# Antibody Fv variants against a Nitrosomonas PEGA domain-containing protein

Target, a PEGA domain-containing protein from Nitrosomonas: MALEFIVVQYPEKREVFIDGQLCGLTDATLYIQTGTHRFHLGEPKNYHPSEIVQTIWNTNPLEPAVIVFEKEVST

Starting Fv, numbered sequentially along each chain: VH: QVQLQQSGPRLVRPSQTLSLTCAISGDSVSSDLISWNWIRQSPSRGLEWLGYTLYYERWFNDYAVSVKSRITVNPDTSRNQFTLQLNSVTPEDTALYYCAREENDEGFDYWGQGTLVTVSS VL: QSALTQPASVSGSPGQSITISCTGTSSDIGLFDIVSWYQQHPDKAPKVLLYYVTKRPSGVSSRFSGSKSGNTASLTISGLQAEDQADYHCSSLTDNGNLVFGGGTKLTVL

Computed backbone of the complex, before any changes:
Amino acid sequence: MALEFIVVQYPEKREVFIDGQLCGLTDATLYIQTGTHRFHLGEPKNYHPSEIVQTIWNTNPLEPAVIVFEKEVST
Amino acid sequence: QVQLQQSGPRLVRPSQTLSLTCAISGDSVSSDLISWNWIRQSPSRGLEWLGYTLYYERWFNDYAVSVKSRITVNPDTSRNQFTLQLNSVTPEDTALYYCAREENDEGFDYWGQGTLVTVSS
Amino acid sequence: QSALTQPASVSGSPGQSITISCTGTSSDIGLFDIVSWYQQHPDKAPKVLLYYVTKRPSGVSSRFSGSKSGNTASLTISGLQAEDQADYHCSSLTDNGNLVFGGGTKLTVL
């Protein structure tokens, strides 16, 4: 079983949830098992998209998978 | 050059714990992103991956679903080795047990010599 | 039964090419290109021949090649030699992160 490396990008430091568990912060390298995972930044849901589902494999510490969230603009 | 040397008892009674040790030379059990694995082989089931221990900033473990409730794989940095503990064994656990090294999902490049373990009354 | 299906045996003559298949479900072999092949001579530990479907470790002959299409991976041995007579095993990383092996294939060189 492989250990994979991800970075979740967001304009601010914020908690990252993977498969429903708090796993770390945005813009830090996080560790996860190879496979399909669900990513979100928790509440409040003031970011877009509200959830990303992505299969993660073939990463290393220098070339992590990158997951991008953007701030949602309220009117 | 990496070498893996296995040790442990060859006969275990049903319901007891099977314990095996794999001593490492030419590498460190705590080398970053190197997984240290146990694999067994039997005529009826072929090769079966059992689980590993791996170090990167902290220790990670994962185990095959079929044995997950009964297995523990532990590193021992002071002796540069790792161990298998398989609890509550039955005759179905009779097999040739190997330890093996893997880097970056590149397959098992170094194997121990194998230990044939018989589970019998 | 093994999660990955291989033919129980194959045979070939010196100089020929042979192919060994390894087939599973989408969840067992179809999701990732993390497939390895091992050669095992009698009374010896397996030896890795290929990883990541097609990659050869240093020291492995270019006569060994691999491919994968859908849920089937293949090992091809070209220029068959007597020392290629052995058991061959495939392995794959599954969707839950477990590693699974095929049942093995006995290659006889005639």

All structures and binding outcomes described here came from prediction, and none was measured.

## CDR-H2, CDR-H3 and the light-chain loops

The first variant, heavy Phe60Leu in CDR-H2, was predicted to be harmful relative to the starting design. Leucine kept the position hydrophobic but gave up the broad aromatic face. Neither design could be placed on the target with confidence, so the decline could not be traced to a particular contact.

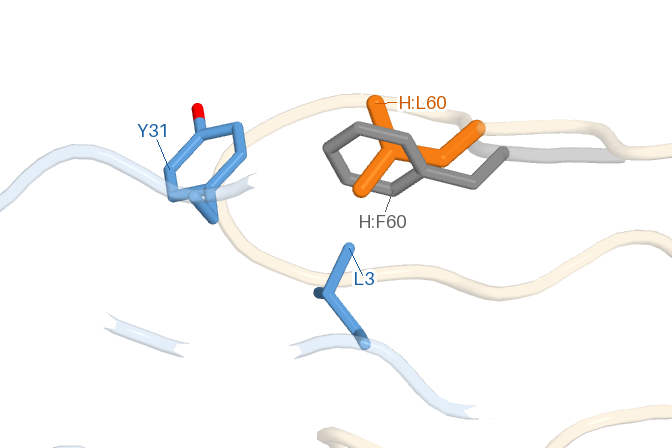
Heavy Phe60Leu, with the old side chain in gray, the new one in orange, and target Leu3 and Tyr31 in blue. Dashes in these pictures mark polar contacts in a single prediction; only those that persist from model to model count as bonds in the text.

Heavy Tyr52Phe in CDR-H2 and light Asp33Glu in CDR-L1 were together predicted to be neutral. Both were conservative: one removed a hydroxyl from a ring, and the other lengthened an acidic side chain by a carbon. The binding mode remained uncertain, and neither was kept.

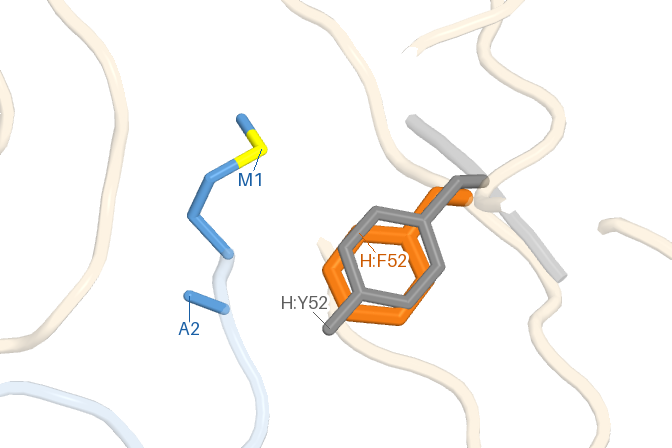
Heavy Tyr52Phe, shown with target Met1 and Ala2.

Heavy Glu103Gln, in CDR-H3, left the design about as likely to bind, by the model. It replaced a carboxylate with a neutral amide of similar shape. The glutamate had no reliable placement and the glutamine made no consistent contact with the target, which may be why the charge mattered little.

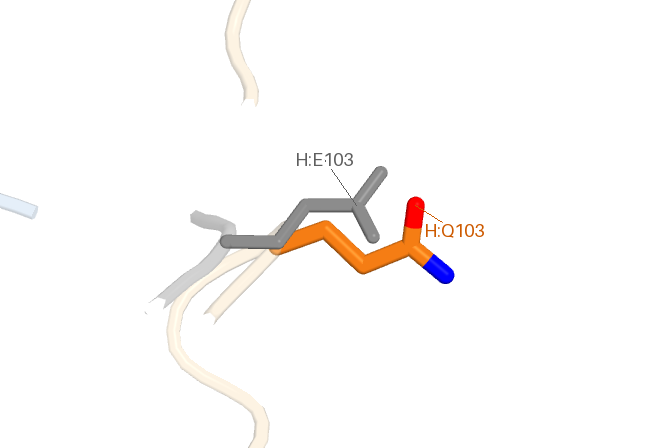
Heavy Glu103Gln, with no target residue near enough to draw.

The predicted effect of light Gly97Tyr, in CDR-L3, was negative. Putting a large ring in place of glycine both demands space and restricts the backbone. Either could have disturbed the loop, but there was no dependable pose before or after to show it.

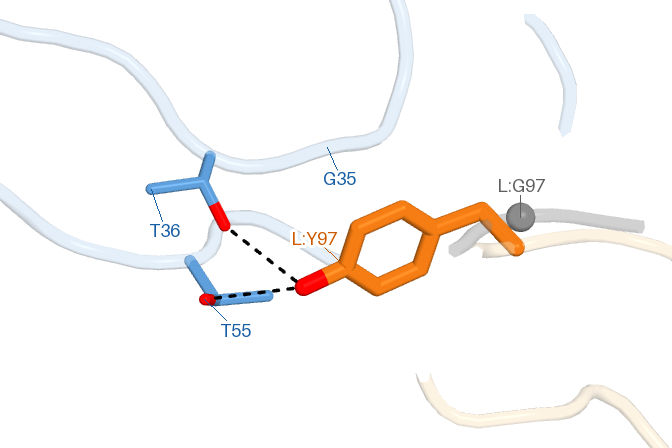
Light Gly97Tyr near target Gly35, Thr36 and Thr55, with the old binder overlaid on the new pose.

Heavy Asp105Trp, in CDR-H3, was predicted to be deleterious. A short acidic side chain became the largest aromatic one, and the Fv still had no settled position on the target. The site may have been unsuited to so much bulk, although no contacts were available to support that reading.

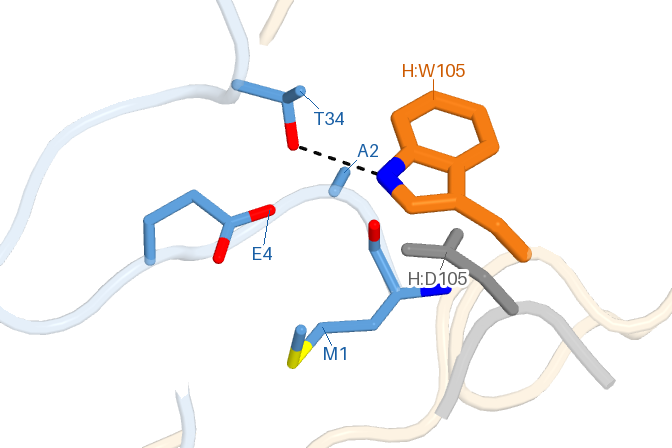
Heavy Asp105Trp, shown with target Met1, Ala2, Glu4 and Thr34.

Heavy Tyr52Asp was predicted to be harmless but brought no gain. The tyrosine's contacts were undefined, and the aspartate only grazed target Met1. With the interface so poorly established, there may have been little for the loss of the ring to disrupt. The starting design remained the best design so far.

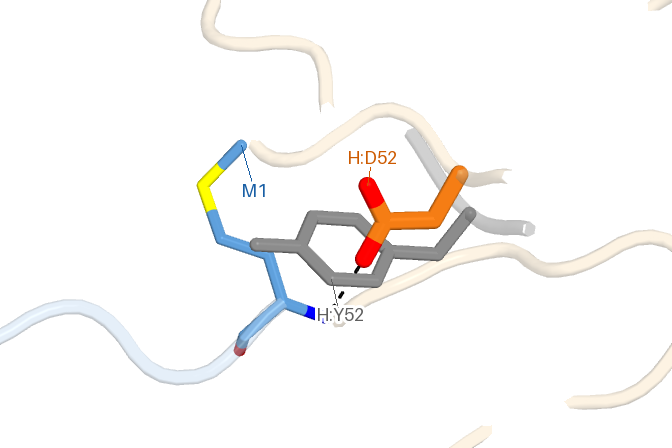
Heavy Tyr52Asp beside target Met1.

A variant combining heavy Leu54Asp in CDR-H2 with light Phe32Leu in CDR-L1 was less likely to bind, by the model. Both substitutions reduced hydrophobic surface, and the first also added a charge that would be costly to bury. The pose stayed unresolved, and the loss could not be assigned to either one.

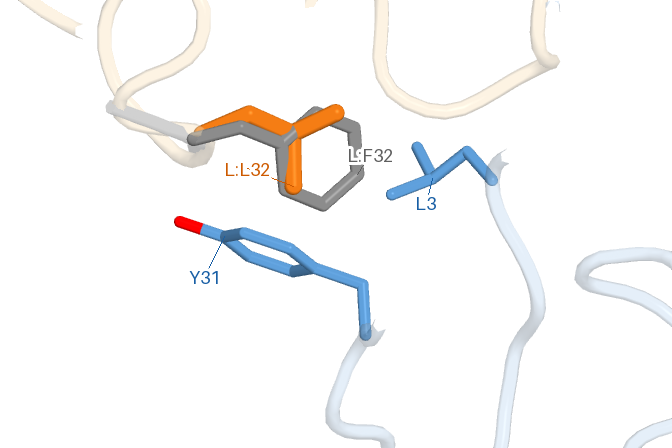
Light Phe32Leu near target Leu3 and Tyr31, with the old binder overlaid on the new pose.

## CDR-H3 and the target's N-terminus

Heavy Asp105Asn was predicted to be beneficial. Where the aspartate design had no reliable pose, the asparagine lay against target Met1 and formed hydrogen bonds to that residue's backbone and to target Thr34. Asparagine is nearly the same size as aspartate, but it is uncharged and can donate hydrogen bonds as well as accept them. That probably suited a close approach to backbone groups and a threonine. This variant became the best design so far, and heavy Asn105 was carried forward.

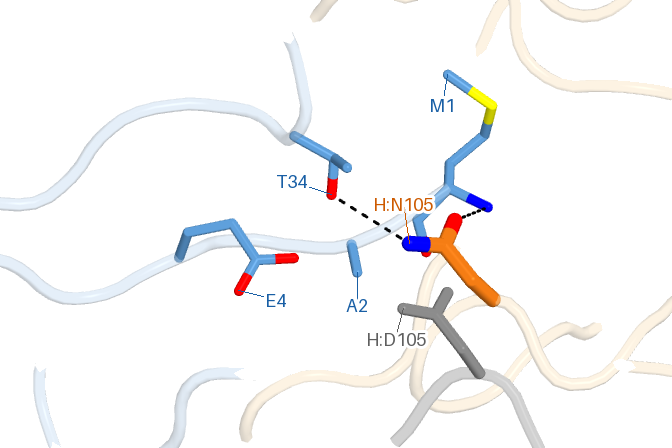
Heavy Asp105Asn, shown with target Met1, Ala2, Glu4 and Thr34.

At the adjacent position, heavy Asn104Glu had a neutral predicted effect. The asparagine had only brushed target Met1, Ala2 and Thr59, and the glutamate was similarly marginal against the first two. Elsewhere, heavy Asp62 gained a hydrogen bond to target Gln33, without any net benefit. Heavy position 104 appeared to be peripheral, and the substitution was not kept.

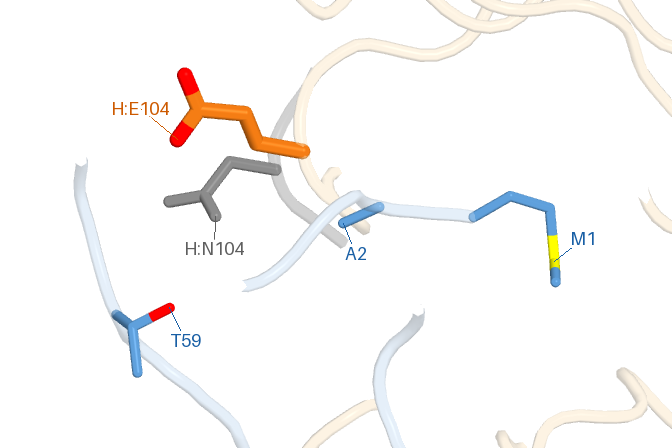
Heavy Asn104Glu, shown with target Met1, Ala2 and Thr59.

## CDR-L1 and target Trp57

With light Asp33Asn, the modelled interface deteriorated. The aspartate had rested against target Trp57, a loop residue, whereas the asparagine scarcely reached it. New packing appeared between heavy Ser35 and target Met1, and between heavy Tyr56 and target Pro61, but apparently did not compensate. The same acid-to-amide exchange thus had opposite predicted effects at two sites, and light Asp33 stayed.

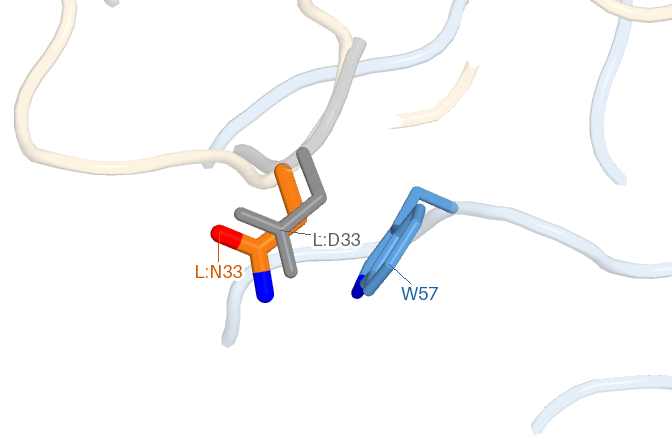
Light Asp33Asn beside target Trp57.

## Around target Met1 and Leu3

Heavy Tyr52Leu was predicted to be harmful. In the best design so far, the tyrosine packed against target Met1, and with leucine the Fv lost its defined pose. Aromatic rings pair well with methionine, and a shorter, branched side chain may not have offered the same surface. Aspartate had been tolerated here, but in a background with no established pose to lose.

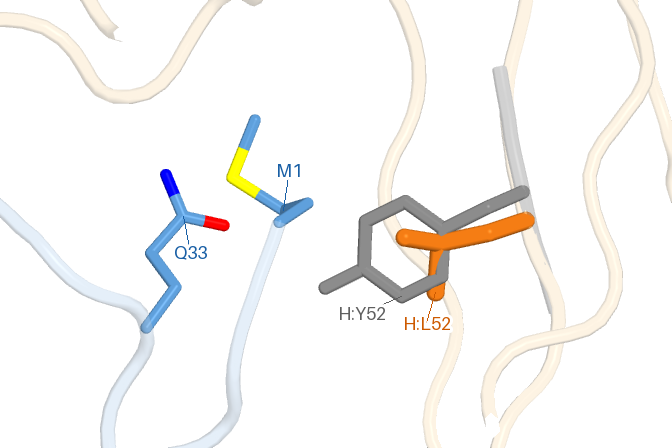
Heavy Tyr52Leu, shown with target Met1 and Gln33.

Heavy Tyr52Arg made the design far less likely to bind, by the model. The ring's contact with target Met1 again gave way to an uncertain placement. A long, positively charged side chain was plausibly a poor neighbour for the nonpolar methionine, and the tyrosine was retained.

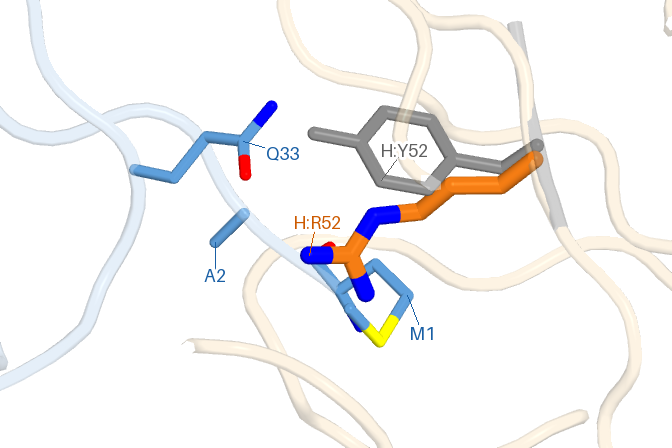
Heavy Tyr52Arg overlaid on the earlier design's pose, with target Met1, Ala2 and Gln33.

The predicted effect of heavy Leu54Phe was strongly negative. The leucine had made a hydrophobic contact with target Leu3, on the N-terminal strand, while the phenylalanine variant could not be positioned reliably. Since both side chains are nonpolar, size or shape was the likelier problem: a rigid ring may not have fitted where leucine did.

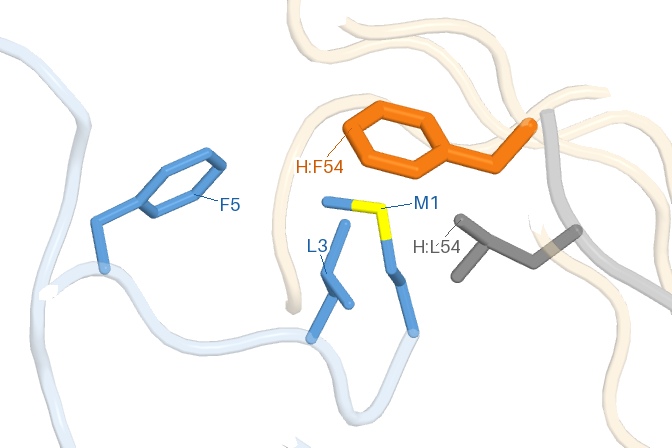
Heavy Leu54Phe, shown with target Met1, Leu3 and Phe5.

Heavy Asn105Met together with light Gly97His was predicted to be highly deleterious. The asparagine had hydrogen-bonded to the target's Met1 backbone and Thr34, and the glycine had just skimmed the same residues. No trustworthy pose remained afterwards. Methionine could not reproduce the amide's hydrogen bonds, and histidine may have crowded the site, but their separate shares were unknown. Both were dropped.

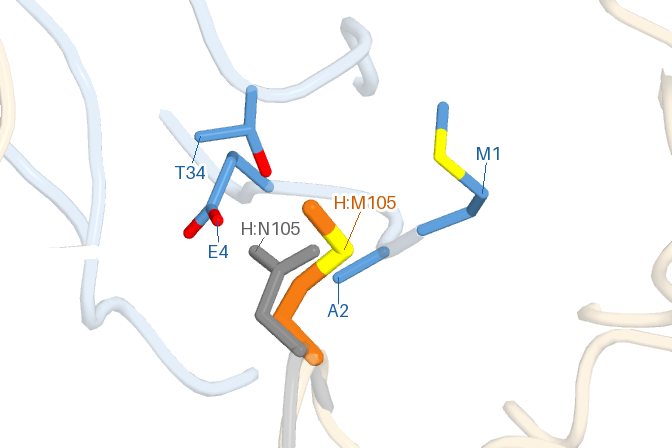
Heavy Asn105Met overlaid on the earlier design's pose, with target Met1, Ala2, Glu4 and Thr34.

## The light-chain loops around target Thr34

The modelled interface improved with light Phe32Met. The phenylalanine had packed against target Gly35, Thr55 and Trp57, and the methionine kept those contacts while also reaching target Thr34. Across the interface, heavy Ser35 gained packing with target Met1. A flexible, unbranched side chain probably followed this surface more closely than a rigid ring could. The variant, now carrying heavy Asn105 and light Met32, became the best design so far.

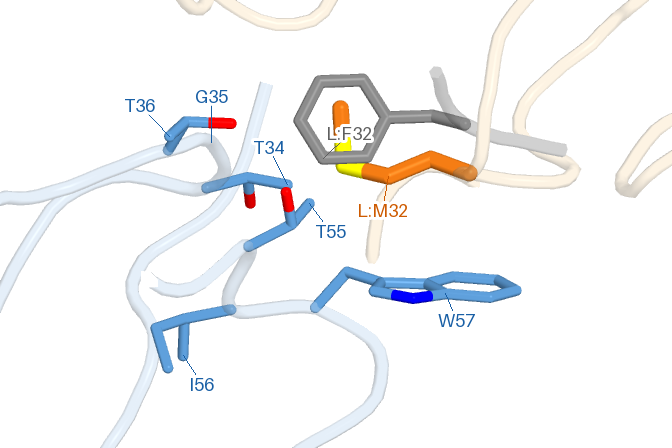
Light Phe32Met, shown with target Thr34, Gly35, Thr36, Thr55, Ile56 and Trp57.

Light Asn96Lys, in CDR-L3, was predicted to be neutral. Neither side chain held a persistent contact with the target, so the added length and positive charge were probably accommodated by solvent. The best design so far was unchanged.

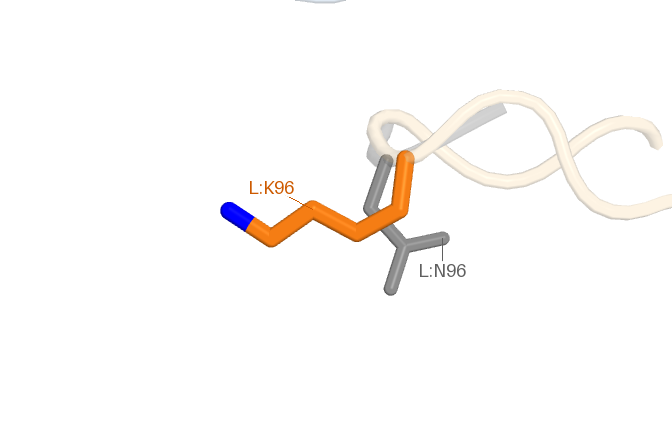
Light Asn96Lys, with no target residue near enough to draw.

Pairing heavy Tyr56Met in CDR-H2 with light Met32Trp was predicted to be very harmful. The tyrosine had covered a hydrophobic patch of target Leu3, Phe5 and Tyr31, while light Met32 had lain across target Thr34, Gly35, Thr55 and Trp57. The variant had no well-defined binding mode and was set aside. Losing a ring at the first patch, forcing a large one into the second, or both could have been responsible.

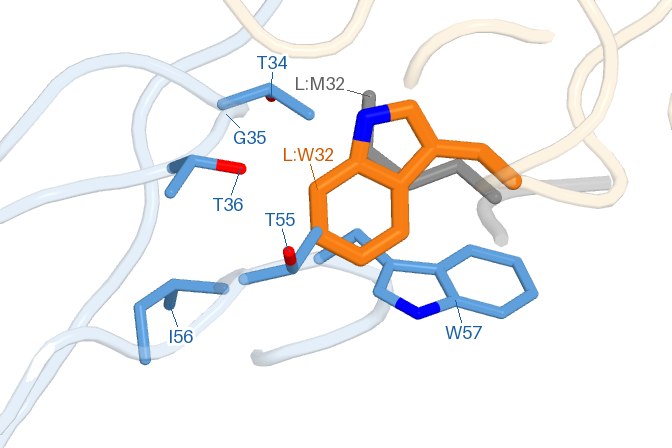
Light Met32Trp overlaid on the earlier design's pose, with target Thr34 to Thr36 and Thr55 to Trp57.

Light Leu93Val with light Asn96Lys, both in CDR-L3, was predicted to be helpful. The leucine had contacted target Met1 and Thr34, and the smaller valine kept only Thr34. The lysine lightly touched that threonine, where the asparagine had made no lasting contact. Heavy Ser35 lost both its packing with target Met1 and its hydrogen bond to that residue's backbone. These changes were mostly losses, so the contacts did not explain the gain. Because the lysine alone had been neutral, the valine was implicated, either by itself or in combination with it. Both substitutions were kept.

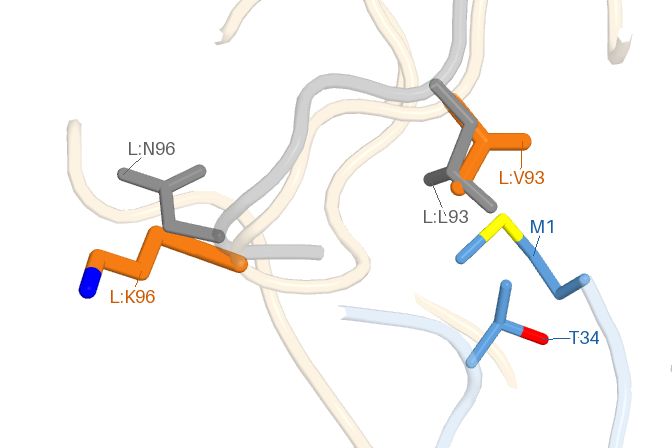
Light Leu93Val and light Asn96Lys, shown with target Met1 and Thr34.

## The whole interface

That last variant was the best overall and, by the model, far more likely to bind than the starting design. It carried heavy Asp105Asn and light Phe32Met, Leu93Val and Asn96Lys, and its interface was predicted with confidence.

Final Fv: VH: QVQLQQSGPRLVRPSQTLSLTCAISGDSVSSDLISWNWIRQSPSRGLEWLGYTLYYERWFNDYAVSVKSRITVNPDTSRNQFTLQLNSVTPEDTALYYCAREENNEGFDYWGQGTLVTVSS VL: QSALTQPASVSGSPGQSITISCTGTSSDIGLMDIVSWYQQHPDKAPKVLLYYVTKRPSGVSSRFSGSKSGNTASLTISGLQAEDQADYHCSSVTDKGNLVFGGGTKLTVL

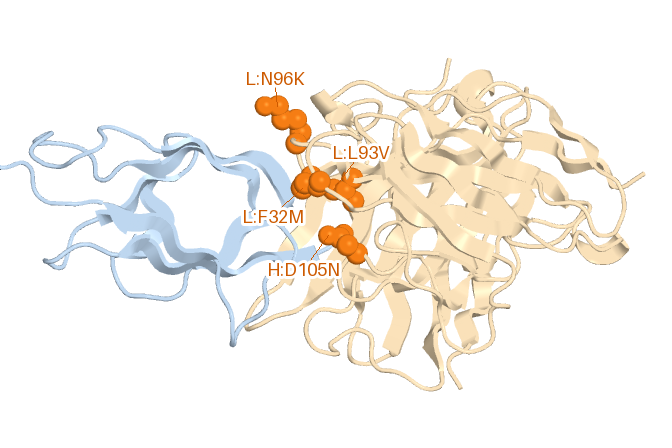
The final complex, with the target in pale blue, the binder in pale orange, and side chains that differ from the start as orange spheres.

At the target's N-terminus, the predictions favored nonpolar packing around Met1 and polar partners for its backbone. Heavy Trp49, heavy Tyr52 and light Leu99 supplied the packing, while heavy Glu102 and Asn105 supplied hydrogen bonds. A small neutral amide was the preferred side chain at heavy 105, where it also bonded to target Thr34 and the backbone of target Ala2. Once a pose was established, tyrosine was favored over leucine or arginine at heavy 52, and in the final model it also hydrogen-bonded to target Gln33.

On the patch formed by target Leu3, Phe5, Tyr31 and Pro61, the favored design presented leucines at heavy 33 and 54 and aromatic rings at heavy 56 and 60, with heavy Glu57 hydrogen-bonding to target Tyr31. Around target Thr34 and Trp57, the predictions favored a flexible methionine at light 32, an acid at light 33, and a compact valine at light 93, tested only alongside light Lys96. Light Ile34 added packing against target Trp57, and light Asp95 paired backbone to backbone with target Thr36.

Heavy 103 and 104 and light 96 tolerated the changes of charge that were tried. The predictions argued against large aromatic residues at heavy 54, heavy 105 and light 97, and against giving up the ring at heavy 60 or the charge at light 33. Overall, they favored keeping the existing CDR-H2 rings and adjusting fit with side chains of similar or smaller size.